# Designing a minibinder against the copper chaperone PCu(A)C

The target is the copper chaperone PCu(A)C from Nisaea.

Target sequence: MRLDVIKGKPALRAGLAIFASLMFSEDFGDANADISKDVFDAISIEQLSVEPATQGASARVKFAIENESGQPLTLTGVSSGTASSGALRLRFPITGMSPVPELAILDRERLDLGTSHVEAVLLDVREPISHGDTVHLTLHFRSFSIPVVAHAHP

Starting binder sequence: MKIIAEALEILREDFPNPYFPFRVLLELYKDKITEEEARAIKELIRDAVKEKLLSEDSAYKLYQRIKEILERRRQ

All structures and binding outcomes here are computational predictions, not measurements.

1. V24A shortens Val24 in the binder's second helix, which rests against the target's Leu90 and Val100. This variant is predicted to bind worse than the starting design. The model cannot place it on the target with confidence. Alanine is probably too small to fill this hydrophobic site, and valine stays.

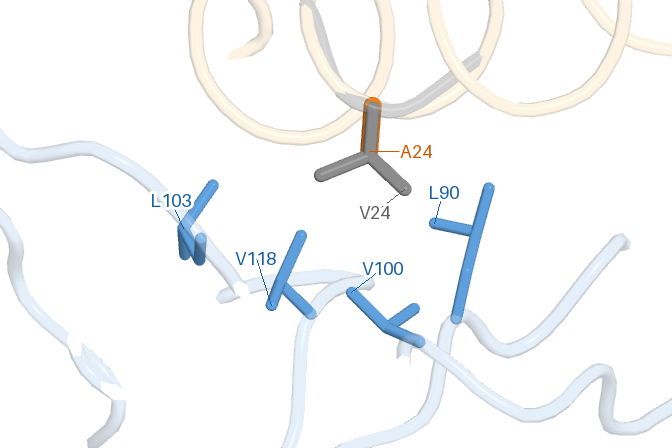
V24A laid onto the earlier design's pose near target Leu90, Val100, Leu103 and Val118, with the old side chain gray, the new one orange and target residues blue. Only one of the repeated predictions is pictured each time, with dashes for its possible hydrogen bonds; a bond that most other predictions lack is treated as absent in the text.

2. P16S replaces the binder's Pro16, a loop residue that touches the target's Thr115. With serine installed, the binder is expected to be far inferior. No reliable binding arrangement emerges. Proline restricts the backbone, so it may be holding the loop in shape ahead of the second helix.

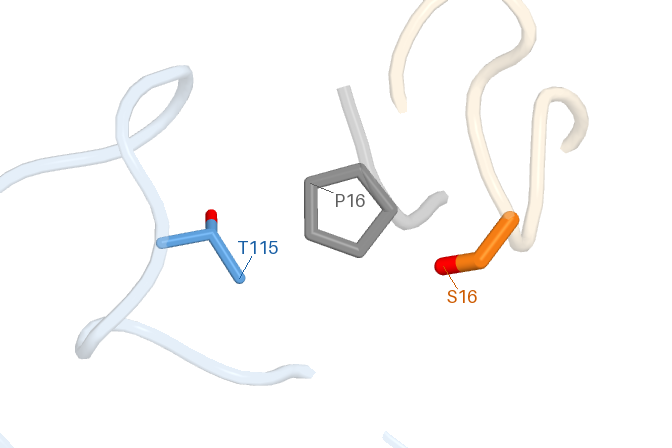
P16S beside target Thr115.

3. V24E puts a charge in place of the binder's Val24, next to the target's Leu90 and Val100. The modelled binder holds the target less firmly. Its placement is again uncertain. Burying a carboxylate among hydrocarbon side chains is costly, so this result and V24A together suggest that the site needs nonpolar bulk.

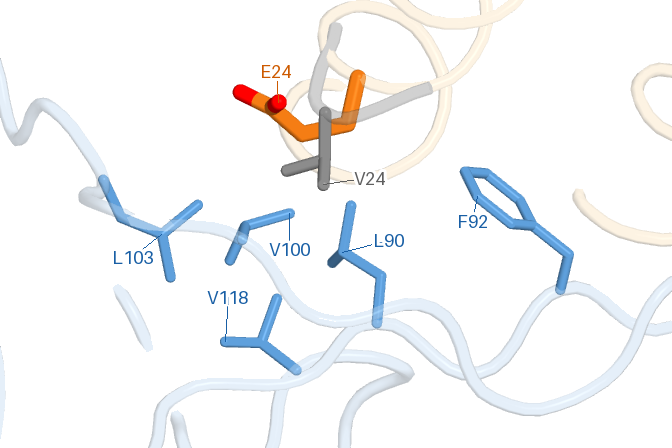
V24E among target Leu90, Phe92, Val100, Leu103 and Val118.

4. R23Y replaces Arg23 in the binder's second helix, which forms a salt bridge with the target's Glu109 and a hydrogen bond to the backbone of target Ala104. Tyrosine is predicted to make binding much weaker. The variant has no dependable docked position. A neutral, rigid ring cannot form the salt bridge and may also miss the backbone.

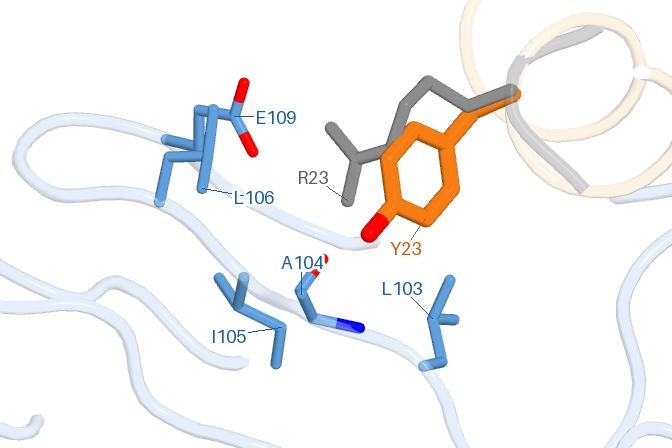
R23Y laid onto the earlier design's pose near target Leu103, Ala104, Ile105, Leu106 and Glu109.

5. Y19N shrinks Tyr19 in the binder's second helix, which lies against the target's Glu109 and hydrogen-bonds to it. The prediction is that this disfavors complex formation. Asparagine keeps the hydrogen bond but loses the packing. The binder's Lys61 also loses its salt bridge to Glu109, and its Phe15 leaves target Thr115. The ring seems to provide support that a hydrogen bond alone cannot.

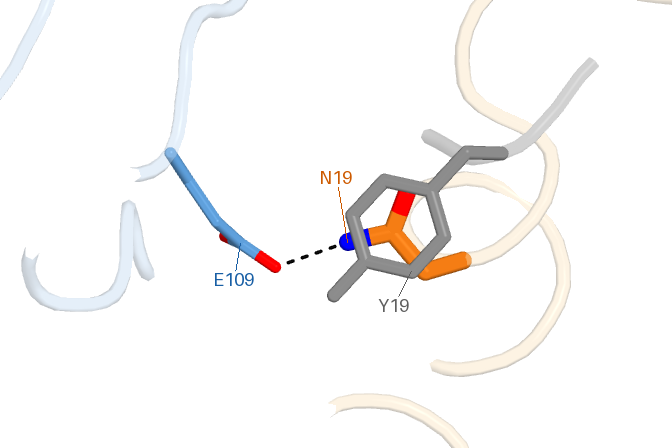
Y19N beside target Glu109.

6. R23K exchanges the binder's Arg23, partner of target Glu109 and the Ala104 backbone, for another positive residue. For this variant, the computed interface binds better. Lysine preserves the salt bridge and hydrogen bond while also nestling against Ala104, and the binder's Tyr29 now reaches target Phe92. Its slimmer tip may fit more easily while supplying the charge that tyrosine lacks. R23K is carried forward as the best design so far.

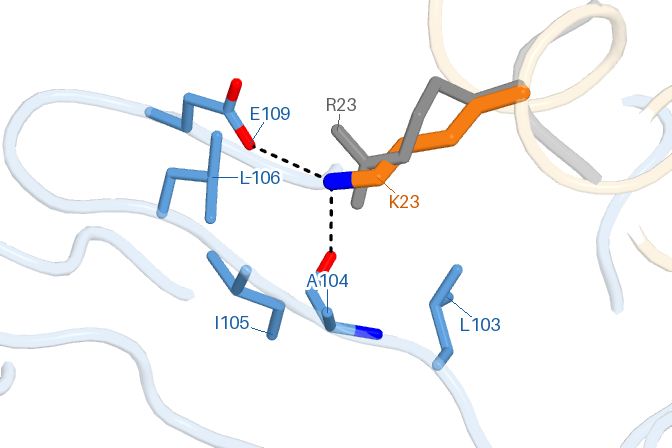
R23K near target Leu103, Ala104, Ile105, Leu106 and Glu109.

7. V24A is now made in the R23K design, where the binder's Val24 touches target Val118 as well as Leu90 and Val100. The result is expected to be a far poorer binder than the best design so far. Once more, the model finds no trustworthy placement. Lys23 evidently does not compensate for the smaller side chain next door.

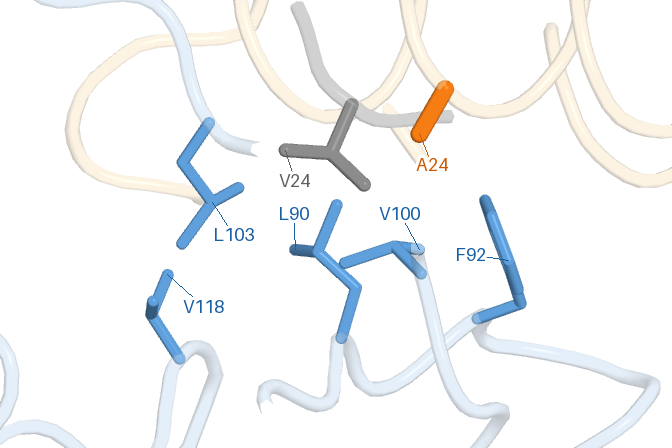
V24A among target Leu90, Phe92, Val100, Leu103 and Val118.

8. L28V shortens Leu28, further along the binder's second helix, which contacts the target's Leu90 and Phe92. In the model, this binder holds the target much less firmly. Valine still meets Phe92 but no longer reaches Leu90. Being hydrophobic is apparently not enough: leucine's length probably matters, and valine is also less favorable in a helix.

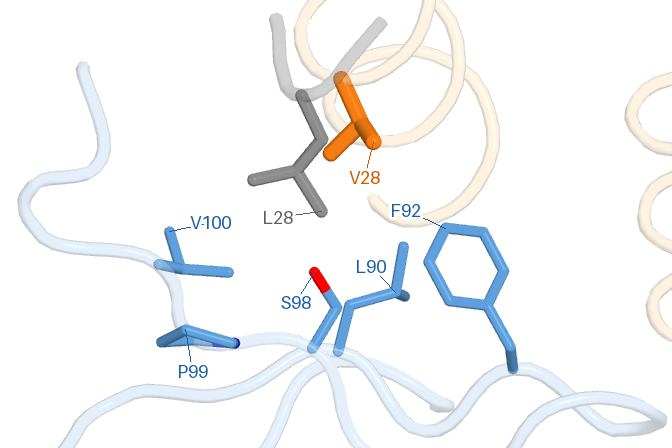
L28V near target Leu90, Phe92, Ser98, Pro99 and Val100.

9. F20L replaces Phe20 in the binder's second helix, whose ring lies across target Leu103, Ile105, Glu109, Arg110 and Leu111. Leucine is predicted to make binding much tighter. It keeps Leu103 and Leu111, gives up the others, and reaches target Leu113 and Val118. The binder's Tyr19 gains contact with Leu111 and its Lys23 with Leu103, although its Pro21 leaves Val118. A branched side chain probably settles into this aliphatic pocket better than a flat ring. R23K/F20L becomes the best design so far.

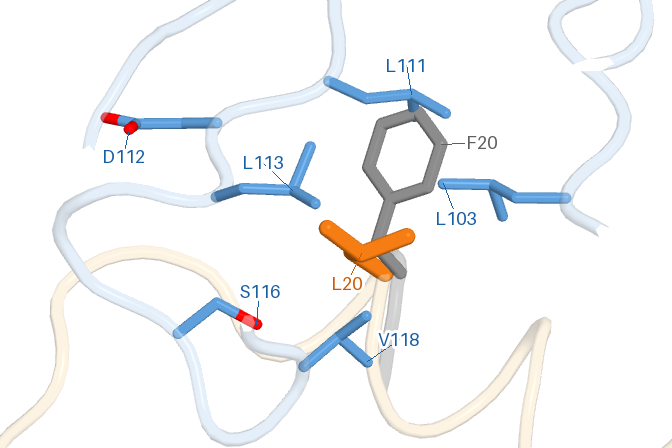
F20L with the old binder laid onto the new pose, near target Leu103, Leu111, Asp112, Leu113, Ser116 and Val118.

10. L44Q makes the binder's Leu44 polar, at a third-helix position with no lasting target contact. According to the model, this disfavors complex formation. Glutamine makes no lasting contact either, yet the binder's Glu9 takes over from its Glu6 in hydrogen-bonding to the backbone of target Ile94 and Thr95. Direct contacts do not explain the result, though Leu44 may help organize the binder's helices.

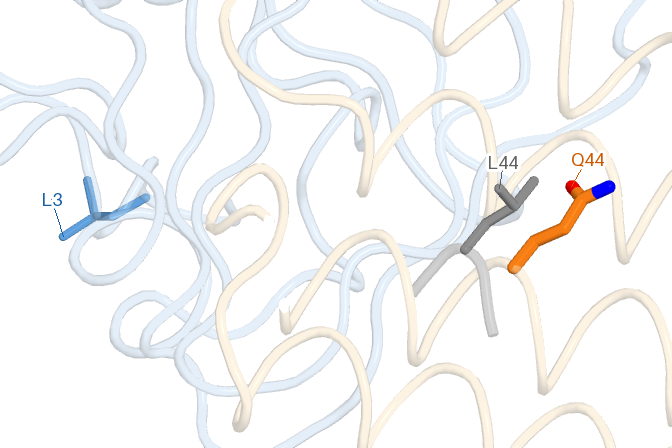
L44Q with target Leu3.

11. E6K reverses the charge of Glu6 in the binder's first helix. The glutamate touches target Phe92 and Ile94, and hydrogen-bonds to Thr95 and to the backbone of Ile94 and Thr95. This variant is predicted to bind worse. Lysine keeps the Phe92 contact and a hydrogen bond to Thr95, but loses the backbone bonds and the Ile94 packing. A likely reason is that a carboxylate can accept hydrogen bonds from backbone NH groups, whereas lysine's tip only donates. Glu6 stays.

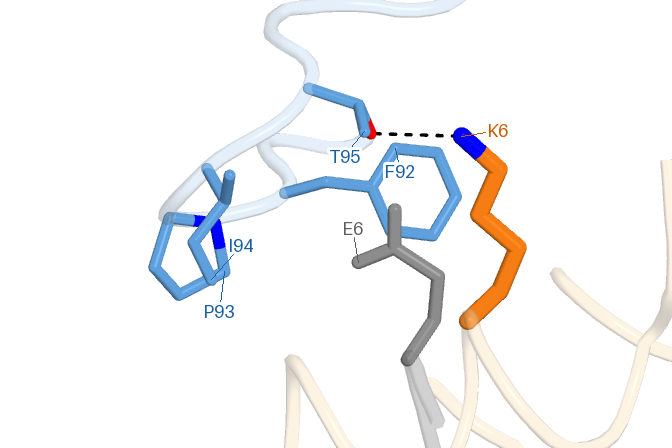
E6K beside target Phe92, Pro93, Ile94 and Thr95.

12. E9M removes the charge from Glu9 in the binder's first helix, which leans on the target's Pro93 and Ile94. With methionine installed, the binder is expected to be roughly equivalent. The same contacts persist, suggesting that this position contributes through side-chain packing more than charge. The substitution is not kept.

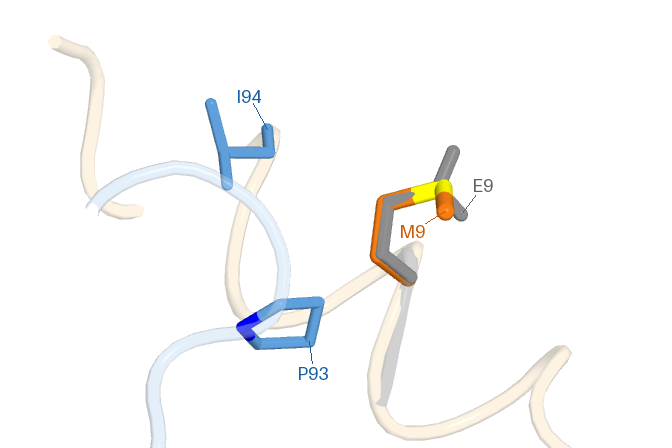
E9M beside target Pro93 and Ile94.

13. P21T replaces Pro21, early in the binder's second helix, which sits against the target's His117. The modelled binder grips the target less firmly. It shifts position, and threonine only grazes target Leu90, Phe92 and Val118. The binder's Glu9 again takes the backbone hydrogen bonds from its Glu6. Proline's compact ring may set how this helix sits on the target.

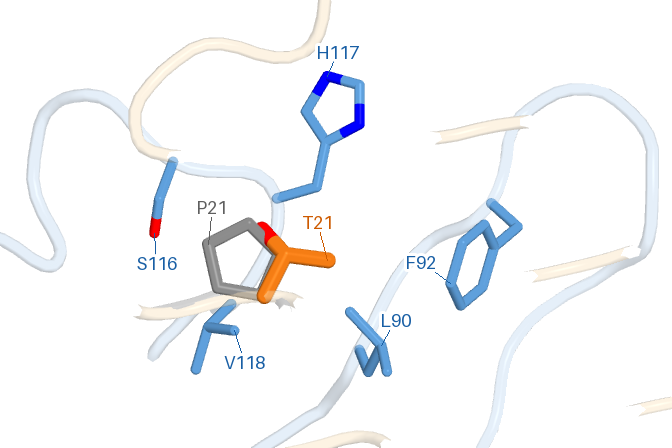
P21T near target Leu90, Phe92, Ser116, His117 and Val118.

14. L44V puts a smaller hydrophobic residue in place of the binder's Leu44, which has no persistent contact with the target. Predicted binding is about the same. Valine also stays out of the interface. Taken with L44Q, this suggests that nonpolar character matters here more than exact size. Leucine is retained.

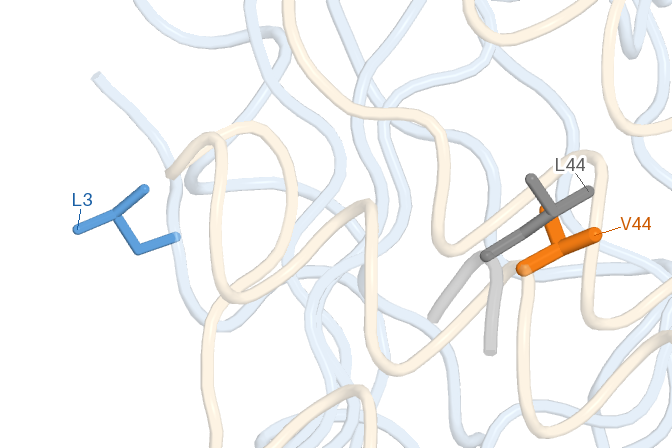
L44V with target Leu3.

15. P21R introduces a long, charged side chain where the binder's Pro21 meets the target's His117. In the prediction, this strongly disfavors complex formation. No convincing docked arrangement is found. Like threonine, arginine gives up proline's ring, and its bulk may additionally crowd the interface.

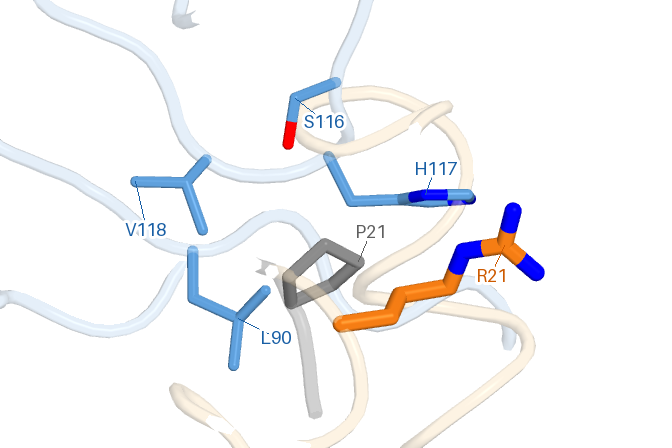
P21R laid onto the earlier design's pose near target Leu90, Ser116, His117 and Val118.

16. E13Y replaces the binder's loop residue Glu13, which forms a salt bridge with target Arg91, hydrogen-bonds to target His117, and touches both that histidine and target Pro93. For this variant, the computed interface binds worse. Tyrosine keeps only the Pro93 contact, and the binder's Glu9 again displaces its Glu6 at the target backbone. The acid's pairing with Arg91 and His117 is probably worth more than a larger ring.

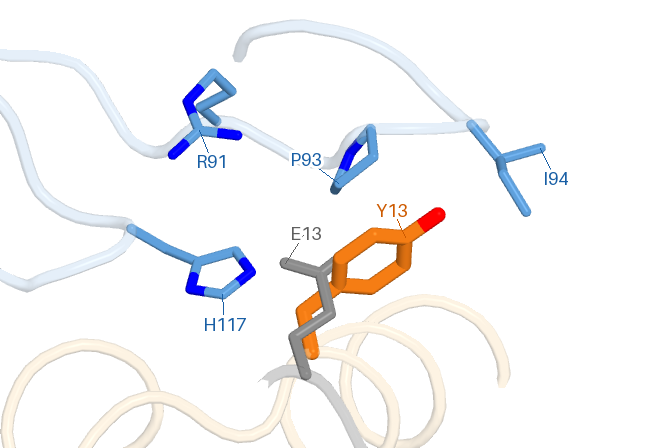
E13Y near target Arg91, Pro93, Ile94 and His117.

17. D47E lengthens Asp47, a residue in the binder's third helix with no sustained target contact. The resulting binder is expected to be about as good as the best design so far. Glutamate carries the same charge and likewise forms no sustained contact, so there is little reason for a difference. Asp47 stays.

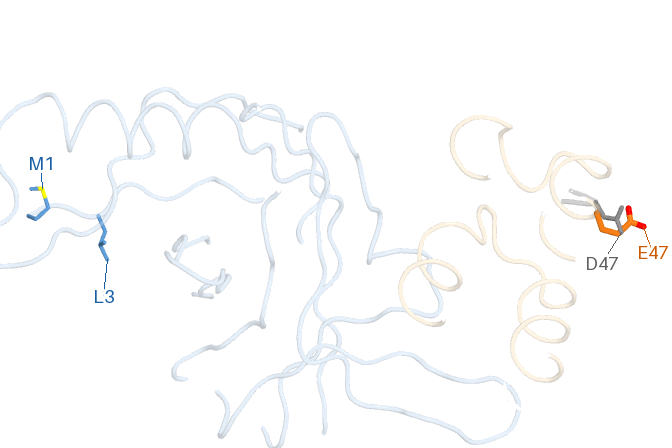
D47E with target Met1 and Leu3.

18. I10Q puts a polar side chain in place of Ile10 in the binder's first helix, which fits against the target's Pro93 and His117. The binder is predicted to hold the target far less firmly. It moves, leaving glutamine just brushing target Phe92 and Pro93, while the binder's Glu6 loses its grip on Phe92 and target Ile94. Isoleucine's nonpolar bulk probably anchors this helix.

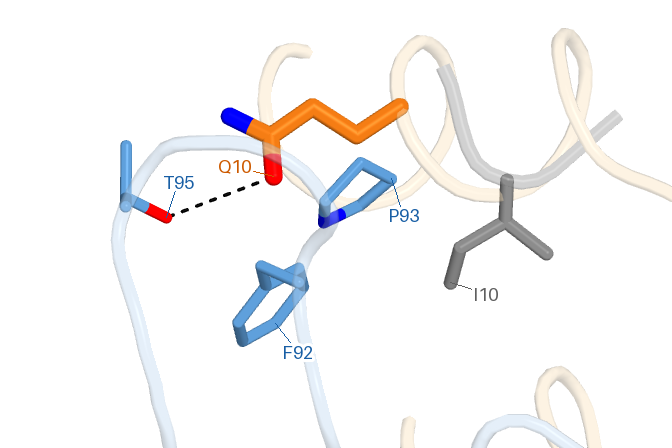
I10Q with the old binder laid onto the new pose, near target Phe92, Pro93 and Thr95.

The best design overall is R23K/F20L, which has a confidently modelled interface and is predicted to bind far better than the starting design.

Final binder sequence: MKIIAEALEILREDFPNPYLPFKVLLELYKDKITEEEARAIKELIRDAVKEKLLSEDSAYKLYQRIKEILERRRQ

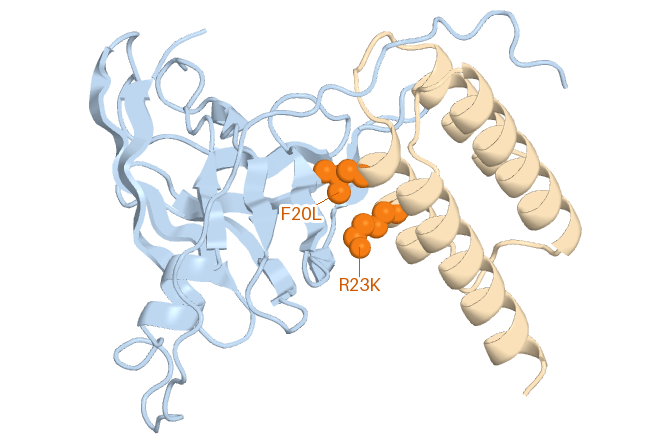
The whole final complex, with the target pale blue, the binder pale orange, and the side chains changed by R23K/F20L as orange spheres.

For this target, the predictions favor a second helix with well-fitted aliphatic side chains. Binder position 20 does better with leucine than phenylalanine against target Leu103, Leu111, Leu113 and Val118. The binder's Val24 covers target Leu90, Val100 and Val118, and its Leu28 spans target Leu90 and Phe92. In the first helix, Ile10 supplies nonpolar bulk against target Pro93 and His117.

Around these contacts, the predictions favor specific polar partners. The target's Glu109 is best served by lysine at binder position 23, supported by the binder's Tyr19 and Lys61. Glutamate suits binder position 13, facing target Arg91 and His117, and position 6, facing the backbone of target Ile94 and Thr95. The binder's Pro16 and Pro21 are worth preserving, probably for shape as well as contact.

The changes the predictions disfavor are shrinking binder positions 19, 24 or 28, making 10, 24 or 44 polar, replacing those prolines, and removing or reversing the charges at 6, 13 and 23. Methionine at 9, valine at 44 and glutamate at 47 are tolerated but bring no clear predicted gain.